# Substitutions in a minibinder against PTS sugar transporter subunit IIB

The target was PTS sugar transporter subunit IIB from Bacillales.

Target sequence: MKIVLCCAAGMSTSLLVSKMETASKAQNKDYTIIAVPAEQVPLEIDSTDVLLLGPQVRYLLSKFKKLGEEKNVPVDVIGSIEYGTMNGAKVLAQAESLLNNQTGKGGEKK

Starting binder sequence: SAYRDNLREVYEFVLRLYRRGTRRSLLAAIDIAYFFTVSVSQMRSLPPDVRRLARRYARLIGRARRAGDIRGALRFAFRYFREALAR

Folding the sequences together gives this model.
């Protein structure tokens, strides 16, 4: 699974990416997790499984949801608490939940 | 405590960005400090005095950040960390 984080400058999410990578490895998952500035999202979307927006770019949600609908990519905003505390495990779980709901297998959690 | 370990880790990351000294790294440092103070202010498991301090600085950092006042925002950010770590 390839998870893309969208942020204002690319630097503010590097600790969060590191925390997500740690959580992924702890679960024996080999996810690709990258952060890109908003202008690179159209270039990344075709190879993206889940797009998450940092809270500082929440104003782009409707734009990138439309793009994601065209490309079958779920798009959501990272919660302010999870972003601010660098909770990589919860952000990773958010991405997994979005992908599972995209495939129509929602409603069952085990 | 998990809160104090998280506080130190975020402070050290903010300090690394500050020492890099580029405009982009300073803006990132402000962003991280801002969202950390917002997060702490909303964590109901934390004592009220911890949350009140974070809320005060979330407002100060947020105002300076919106105004483009990089120096002011960084001053408030570092003042927050010094006060929070002293407790």
């Amino acid at each position: 699974m390839k998870i893309v984080l969208c942020c204002a400058a690319g630097m503010s999410t590097s600790l969060l990416v590191s925390k997500m990578e740690t959580a992924s490895k702890a679960q024996n998952k080999d996810y690709t997790i990258i952060a890109v500035p908003a202008e690179q999202v159209p270039l990344e979307i075709d190879s993206t499984d889940v797009l998450l927006l940092g809270p500082q770019v929440r104003y782009l949600l409707s734009k990138f949801k439309k793009l994601g609908e065209e490309k079958n990519v779920p798009v959501d905003v990272i919660g302010s608490i999870e972003y601010g505390t660098m909770n990589g495990a919860k952000v990773l779980a958010q991405a997994e939940s979005l992908l599972n709901n995209q495939t129509g297998k929602g409603g069952e959690k085990k | 405590s998990a809160y104090r370990d998280n506080l130190r880790e975020v402070y050290e990351f903010v300090l690394r960005l500050y020492r890099r000294g580029t405009r982009r790294s300073l803006l990132a440092a402000i962003d991280i400090a801002y969202f950390f103070t917002v997060s702490v202010s909303q964590m109901r498991s934390l004592p009220p005095d911890v949350r009140r301090l974070a809320r005060r600085y979330a407002r100060l950092i947020g105002r300076a950040r919106r105004a483009g006042d990089i120096r002011g925002a960084l001053r408030f950010a570092f003042r927050y960390f010094r006060e929070a770590l002293a407790r």

All structures and effects of substitution were computed predictions, not measurements.

## Step 1: F35N

Predicted binding after F35N was weaker. In the starting binder, Phe35 on helix 2 lay against target Pro55, Gln56 and Tyr83. With asparagine, the binder could not be placed reliably, possibly because a small polar amide cannot cover the same surface as a phenyl ring. The starting design remained the parent for the next step.

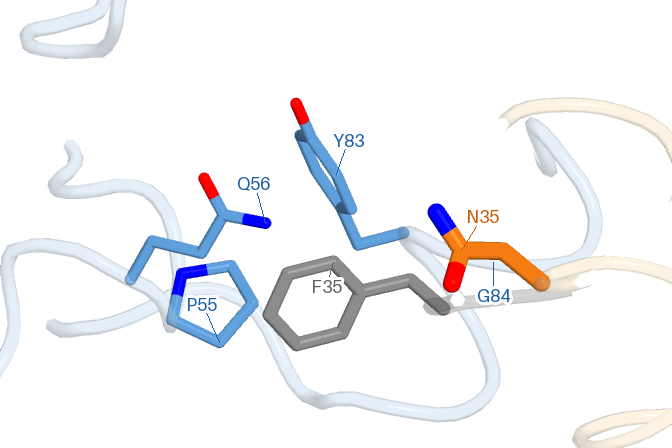
F35N, with the old side chain in gray, the new one in orange, and target Pro55, Gln56, Tyr83 and Gly84 in blue. These views use one predicted model apiece and draw its polar contacts as dashes; only those that persist from model to model count as bonds in the text.

## Step 2: I32A

For the binder carrying I32A, modelled association with the target was strongly favored over that of the parent. Ile32 on helix 2 had rested against target Ser12 and Met86, whereas alanine only grazed Met86. Binder Phe36 and Met43 now reached target Thr85 and Ile81, respectively, although binder Arg24 lost its hydrogen bond to the backbone of target Ala9. The bulkier isoleucine had probably held the helix away from the surface. This variant became the parent.

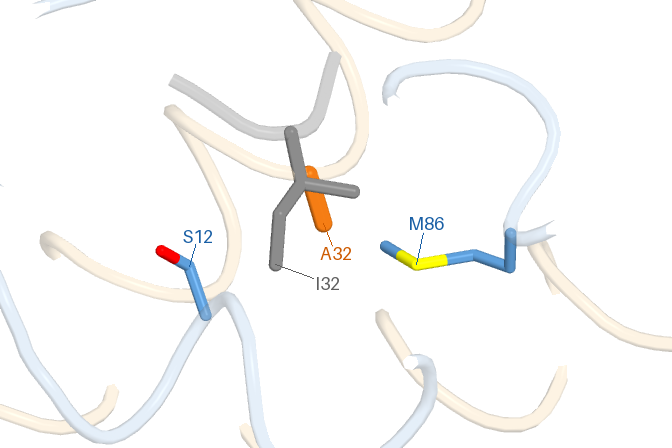
I32A beside target Ser12 and Met86.

## Step 3: N6S

In silico, N6S was expected to lower affinity sharply. Asn6 on binder helix 1 had both touched target Thr85 and hydrogen-bonded to its backbone. Serine kept the touch but lost the bond, suggesting that its shorter side chain could not span the distance. Asn6 was retained.

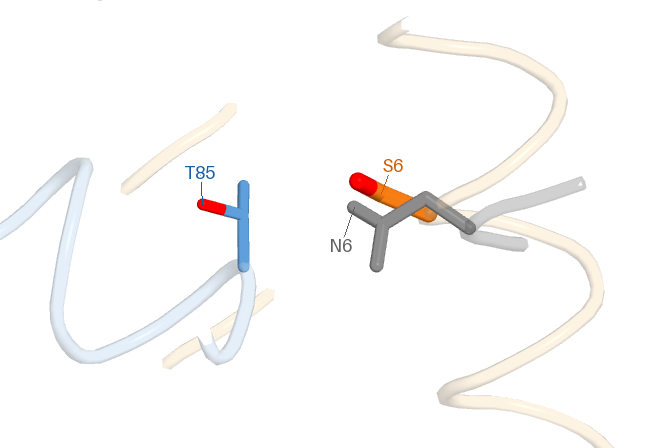
N6S beside target Thr85.

## Step 4: F36Y

With the parent as the baseline, F36Y raised predicted affinity. At this position on binder helix 2, both rings lay against target Thr85. Tyrosine's hydroxyl might suit a partly exposed site, but it formed no new hydrogen bond to the target, and the contacts left the gain unexplained. I32A/F36Y became the parent.

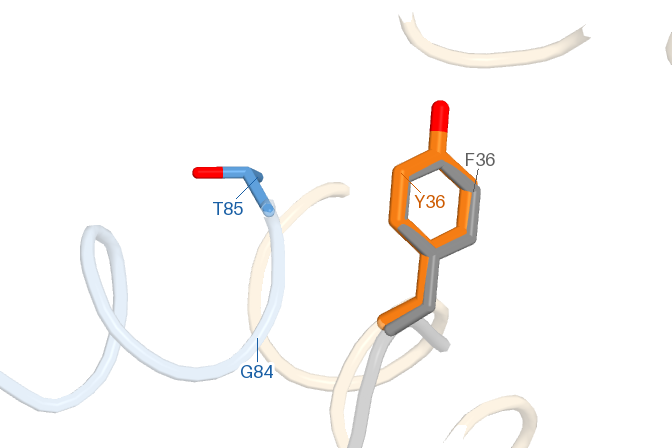
F36Y beside target Gly84 and Thr85.

## Step 5: E9Y

Binding after E9Y was predicted to be much weaker. Glu9 on binder helix 1 had lain alongside target Lys19 and formed a salt bridge with it. The variant gave no dependable model of the complex, plausibly because a neutral ring could not replace the charge pairing. The parent kept Glu9.

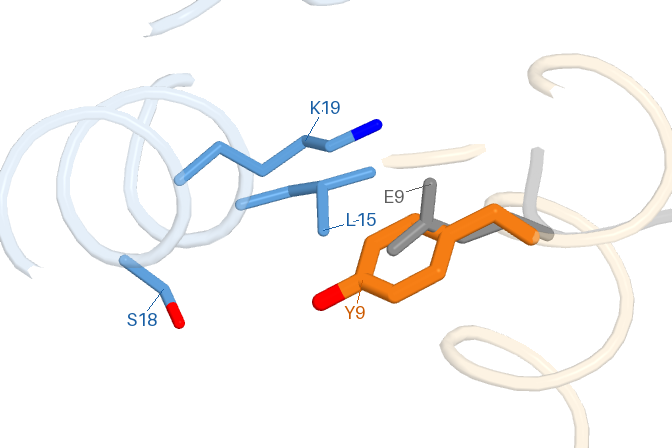
E9Y beside target Leu15, Ser18 and Lys19.

## Step 6: F35R

For the binder carrying F35R, computed association was strongly disfavored relative to the parent. Binder Phe35 had covered target Pro55, Gln56 and Tyr83, and with arginine the binding arrangement became uncertain. Arginine has ample length, but a flexible, charged side chain was probably a poor substitute for a flat, nonpolar ring. The substitution was dropped.

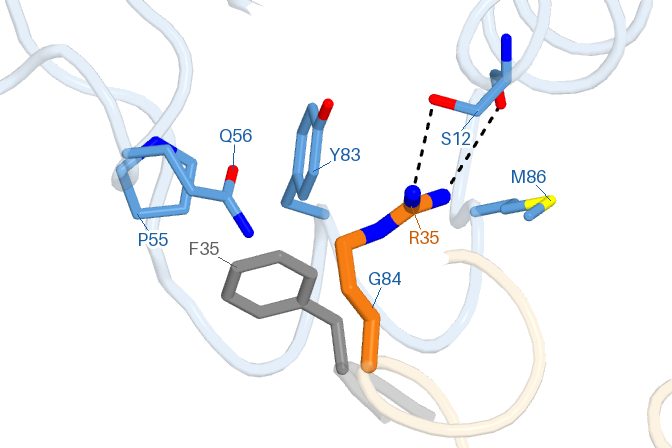
F35R among target residues including Pro55, Gln56 and Tyr83.

## Step 7: S39F

In silico, S39F was expected to reduce affinity greatly. Ser39 on binder helix 2 had nestled against target Ile81 and Gly84 while hydrogen-bonding to the backbone of target Ser80 and Ile81. No trustworthy complex emerged with phenylalanine, whose ring probably had no room so close to the target's main chain. The parent was unchanged.

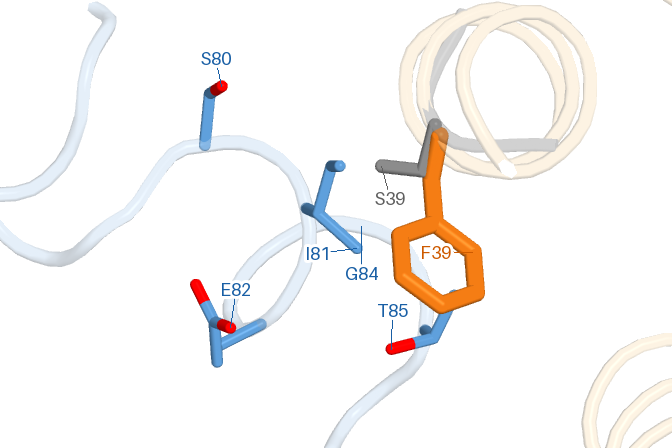
S39F superimposed on the parent's pose, near target Ser80, Ile81 and Gly84.

## Step 8: A32L

Relative to the parent, A32L greatly lowered predicted affinity. Binder Ala32 had only brushed target Met86, and the leucine variant could not be positioned with confidence. Both leucine and isoleucine thus fared worse than alanine, suggesting that the light contact did not signal a cavity waiting to be filled. Ala32 stayed.

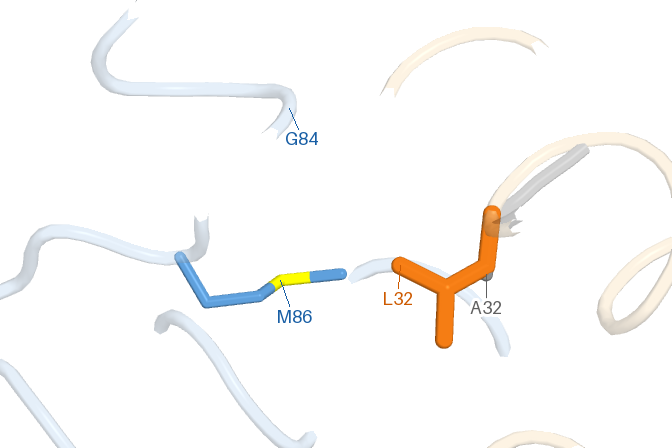
A32L superimposed on the parent's pose, near target Gly84 and Met86.

## Step 9: E9D

Modelled binding after E9D was much weaker. Aspartate preserved the contact and salt bridge with target Lys19, which also gained a hydrogen bond from binder Asn6. However, binder Leu17 and Ser25 parted from target Met11, and binder Asp31 lost its hydrogen bond to target Gln56. Holding the bridge with a shorter side chain may have shifted the binder. Charge alone did not suffice, and Glu9 was retained.

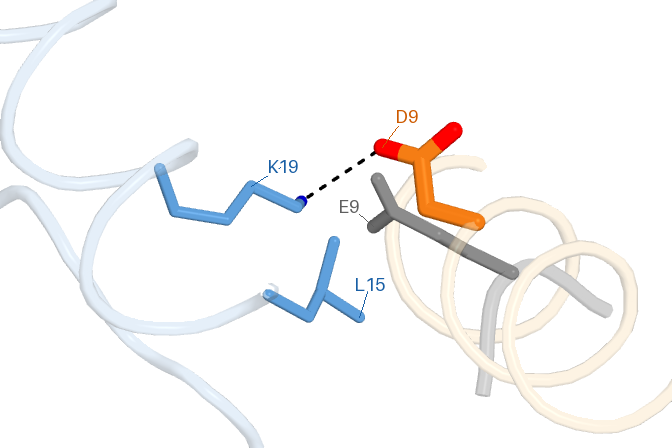
E9D beside target Leu15 and Lys19.

## Step 10: E9Q

With E9Q, predicted association was far less favorable than for the parent. Glutamine, similar to glutamate in length but uncharged, lost the salt bridge and only skimmed target Leu15 and Lys19. Binder Asn6 gained a hydrogen bond to that lysine, but binder Arg20 left target Met11, and binder Ala28 left target Met11 and Ser12. Position 9 apparently needed both charge and reach, and glutamate remained.

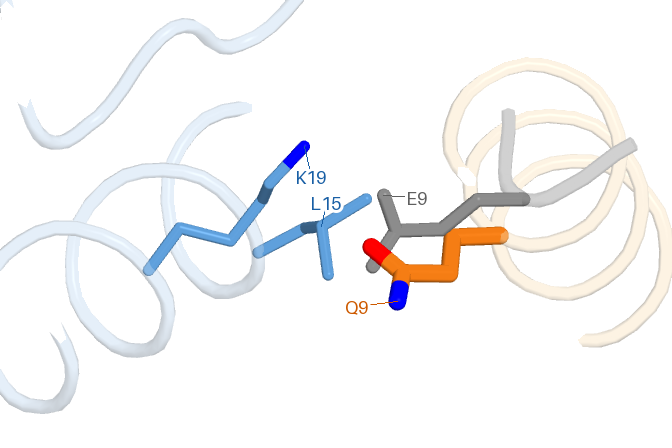
E9Q beside target Leu15 and Lys19.

## Step 11: L17F

In silico, L17F was expected to cut affinity sharply. Leu17 on binder helix 1 had made a hydrophobic contact with target Met11, whereas the variant yielded no reliable bound structure. Phenylalanine is also hydrophobic, so its larger, more rigid shape was the likelier difficulty. The parent kept Leu17.

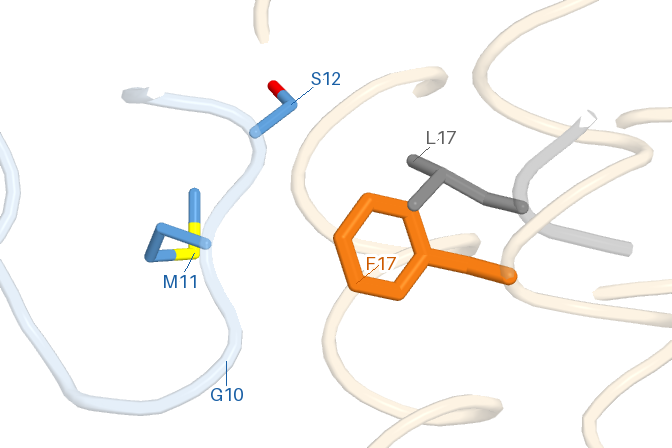
L17F beside target Gly10, Met11 and Ser12.

## Step 12: A28N

With the parent as the baseline, A28N greatly lowered computed affinity. Ala28 on binder helix 2 had fitted against target Met11 and Ser12, and asparagine left the binder's placement in doubt. A site suited to a methyl group may have had trouble accommodating a larger, polar amide. The substitution was not carried forward.

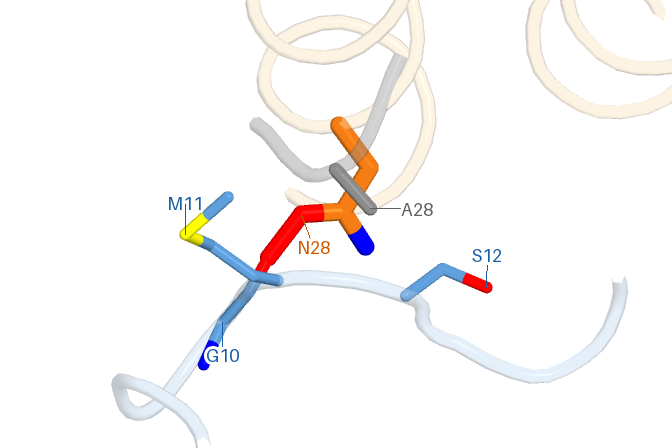
A28N beside target Gly10, Met11 and Ser12.

## Step 13: F35I

Binding after F35I was predicted to be much weaker. The parent's Phe35 lay on target Pro55, Gln56 and Tyr83, but the variant's structure was too uncertain for contacts to be assigned. Since isoleucine is also nonpolar, the breadth and flatness of the ring probably mattered. Phe35 stayed.

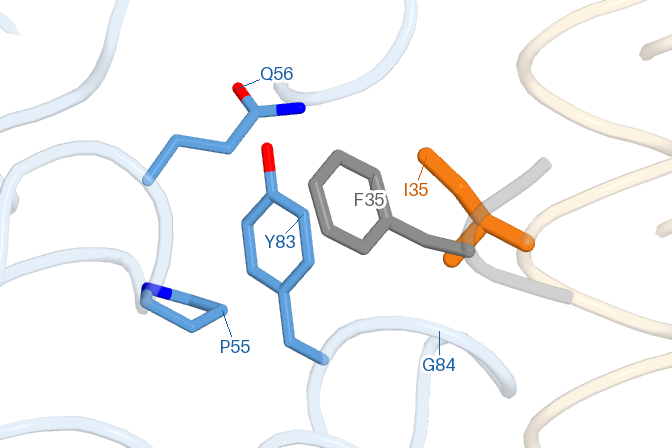
F35I beside target Pro55, Gln56, Tyr83 and Gly84.

## Step 14: S25V

For the binder carrying S25V, modelled association was disfavored relative to the parent. Ser25 on binder helix 2 had sat against target Met11. Valine scarcely reached that methionine, and binder Arg20 lost contact with it. The branched side chain may have disturbed the local fit despite being more hydrophobic. Ser25 was retained.

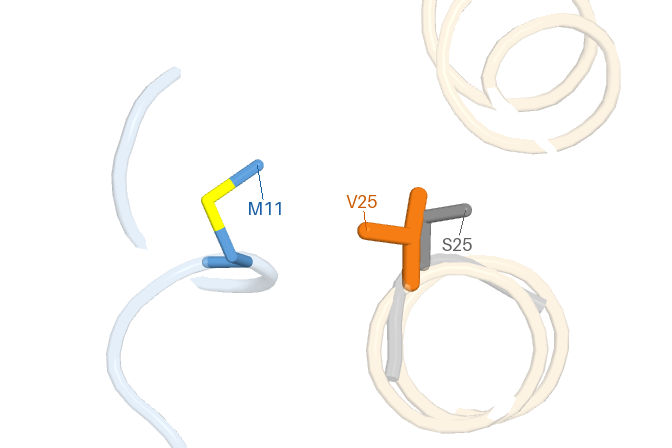
S25V beside target Met11.

## Step 15: S39A

In silico, S39A was expected to raise affinity. Alanine stayed against target Ile81 and Gly84 but gave up serine's hydrogen bonds to the backbone of target Ser80 and Ile81. The bond between binder Asp31 and target Gln56 also disappeared. Burying a hydroxyl means stripping away water, and serine's bonds may not have repaid that cost. Alongside S39F, this suggested that smallness mattered more than polarity here. I32A/F36Y/S39A became the parent.

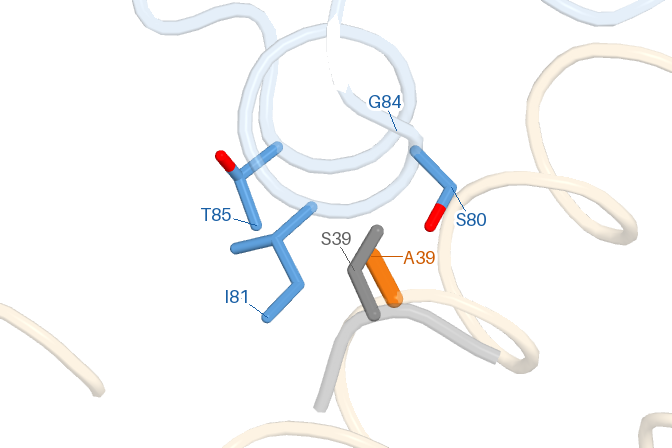
S39A beside target Ser80, Ile81, Gly84 and Thr85.

## Step 16: L17Y

Against the new parent, L17Y lowered predicted affinity. Tyrosine kept leucine's contact with target Met11 and added a hydrogen bond to target Ser14. Meanwhile, binder Arg20 and Ser25 separated from target Met11, and binder Ala28 from target Ser12. As with L17F, an aromatic ring seemed to fit poorly, here at its neighbors' expense. Leu17 remained.

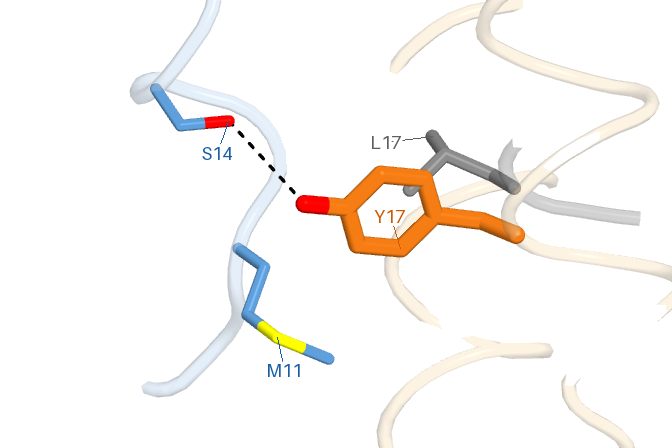
L17Y beside target Met11 and Ser14.

## Step 17: A28Y

Computed binding after A28Y was weaker. Like alanine, tyrosine touched target Met11 and Ser12, and it extended to target Gly10. Yet binder Phe13 lost contact with target Ser12, as did binder Arg20 and Ser25 with target Met11. The ring probably wedged nearby surfaces apart, and the parent kept Ala28.

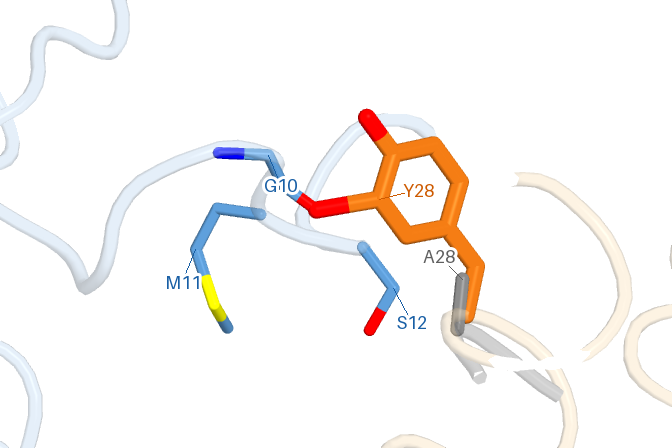
A28Y beside target Gly10, Met11 and Ser12.

## Step 18: F35I

When F35I was made in the parent carrying Ala39, predicted association was disfavored. Phe35 had lain against target Gln56 and Tyr83, whereas isoleucine met Tyr83 and Gly84. Binder Asp31 gained a contact and a hydrogen bond with target Ser12, which apparently did not make up for the ring. The penalty was milder than in step 13, but the parent was again unchanged.

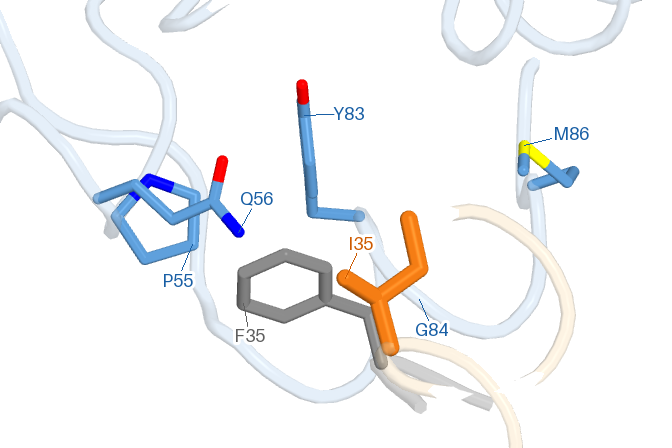
F35I among target residues including Gln56, Tyr83 and Gly84.

## The best design and the target's preferences

The best design in the series was I32A/F36Y/S39A, predicted to bind far more strongly than the starting binder through a confidently modelled interface.

Final binder sequence: SAYRDNLREVYEFVLRLYRRGTRRSLLAAIDAAYFYTVAVSQMRSLPPDVRRLARRYARLIGRARRAGDIRGALRFAFRYFREALAR

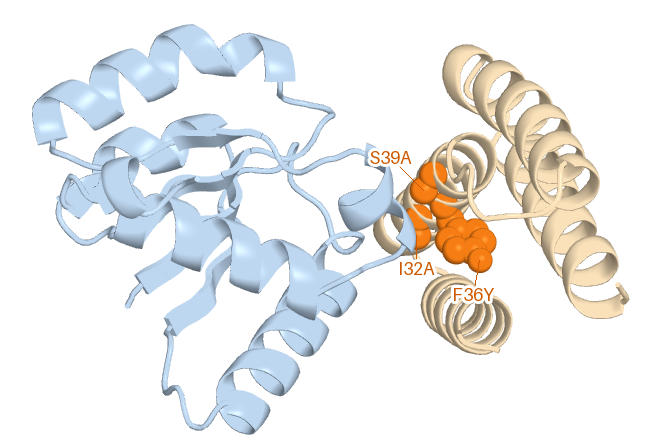
The final complex, with the target in pale blue, the binder in pale orange and the side chains of I32A/F36Y/S39A as orange spheres.

On binder helix 2, the predictions favored small side chains at the points of close approach: Ala28 against target Met11 and Ser12, Ala32 near target Met86, and Ala39 against target Ile81 and Gly84. Every larger residue tried at these positions fared worse. Aromatic rings were favored at binder position 35, where phenylalanine covered target Gln56 and Tyr83, and at position 36, where tyrosine outranked phenylalanine against target Thr85.

On binder helix 1, they favored polar groups with sufficient reach: the amide of Asn6 for the backbone of target Thr85, and the carboxylate of Glu9 for target Lys19. Binder Phe13, which was never varied, lay against target Ser12, Leu15 and Met86. Target Met11 was surrounded by binder Leu17, Arg20, Arg24, Ser25 and Ala28, with leucine preferred to aromatic rings at position 17 and serine to valine at position 25.

The changes to avoid, by these predictions, were adding bulk at the close approaches, replacing the ring of binder Phe35, shortening binder Asn6, shortening or neutralizing binder Glu9, and gaining a hydrogen bond at the cost of the fit around target Met11.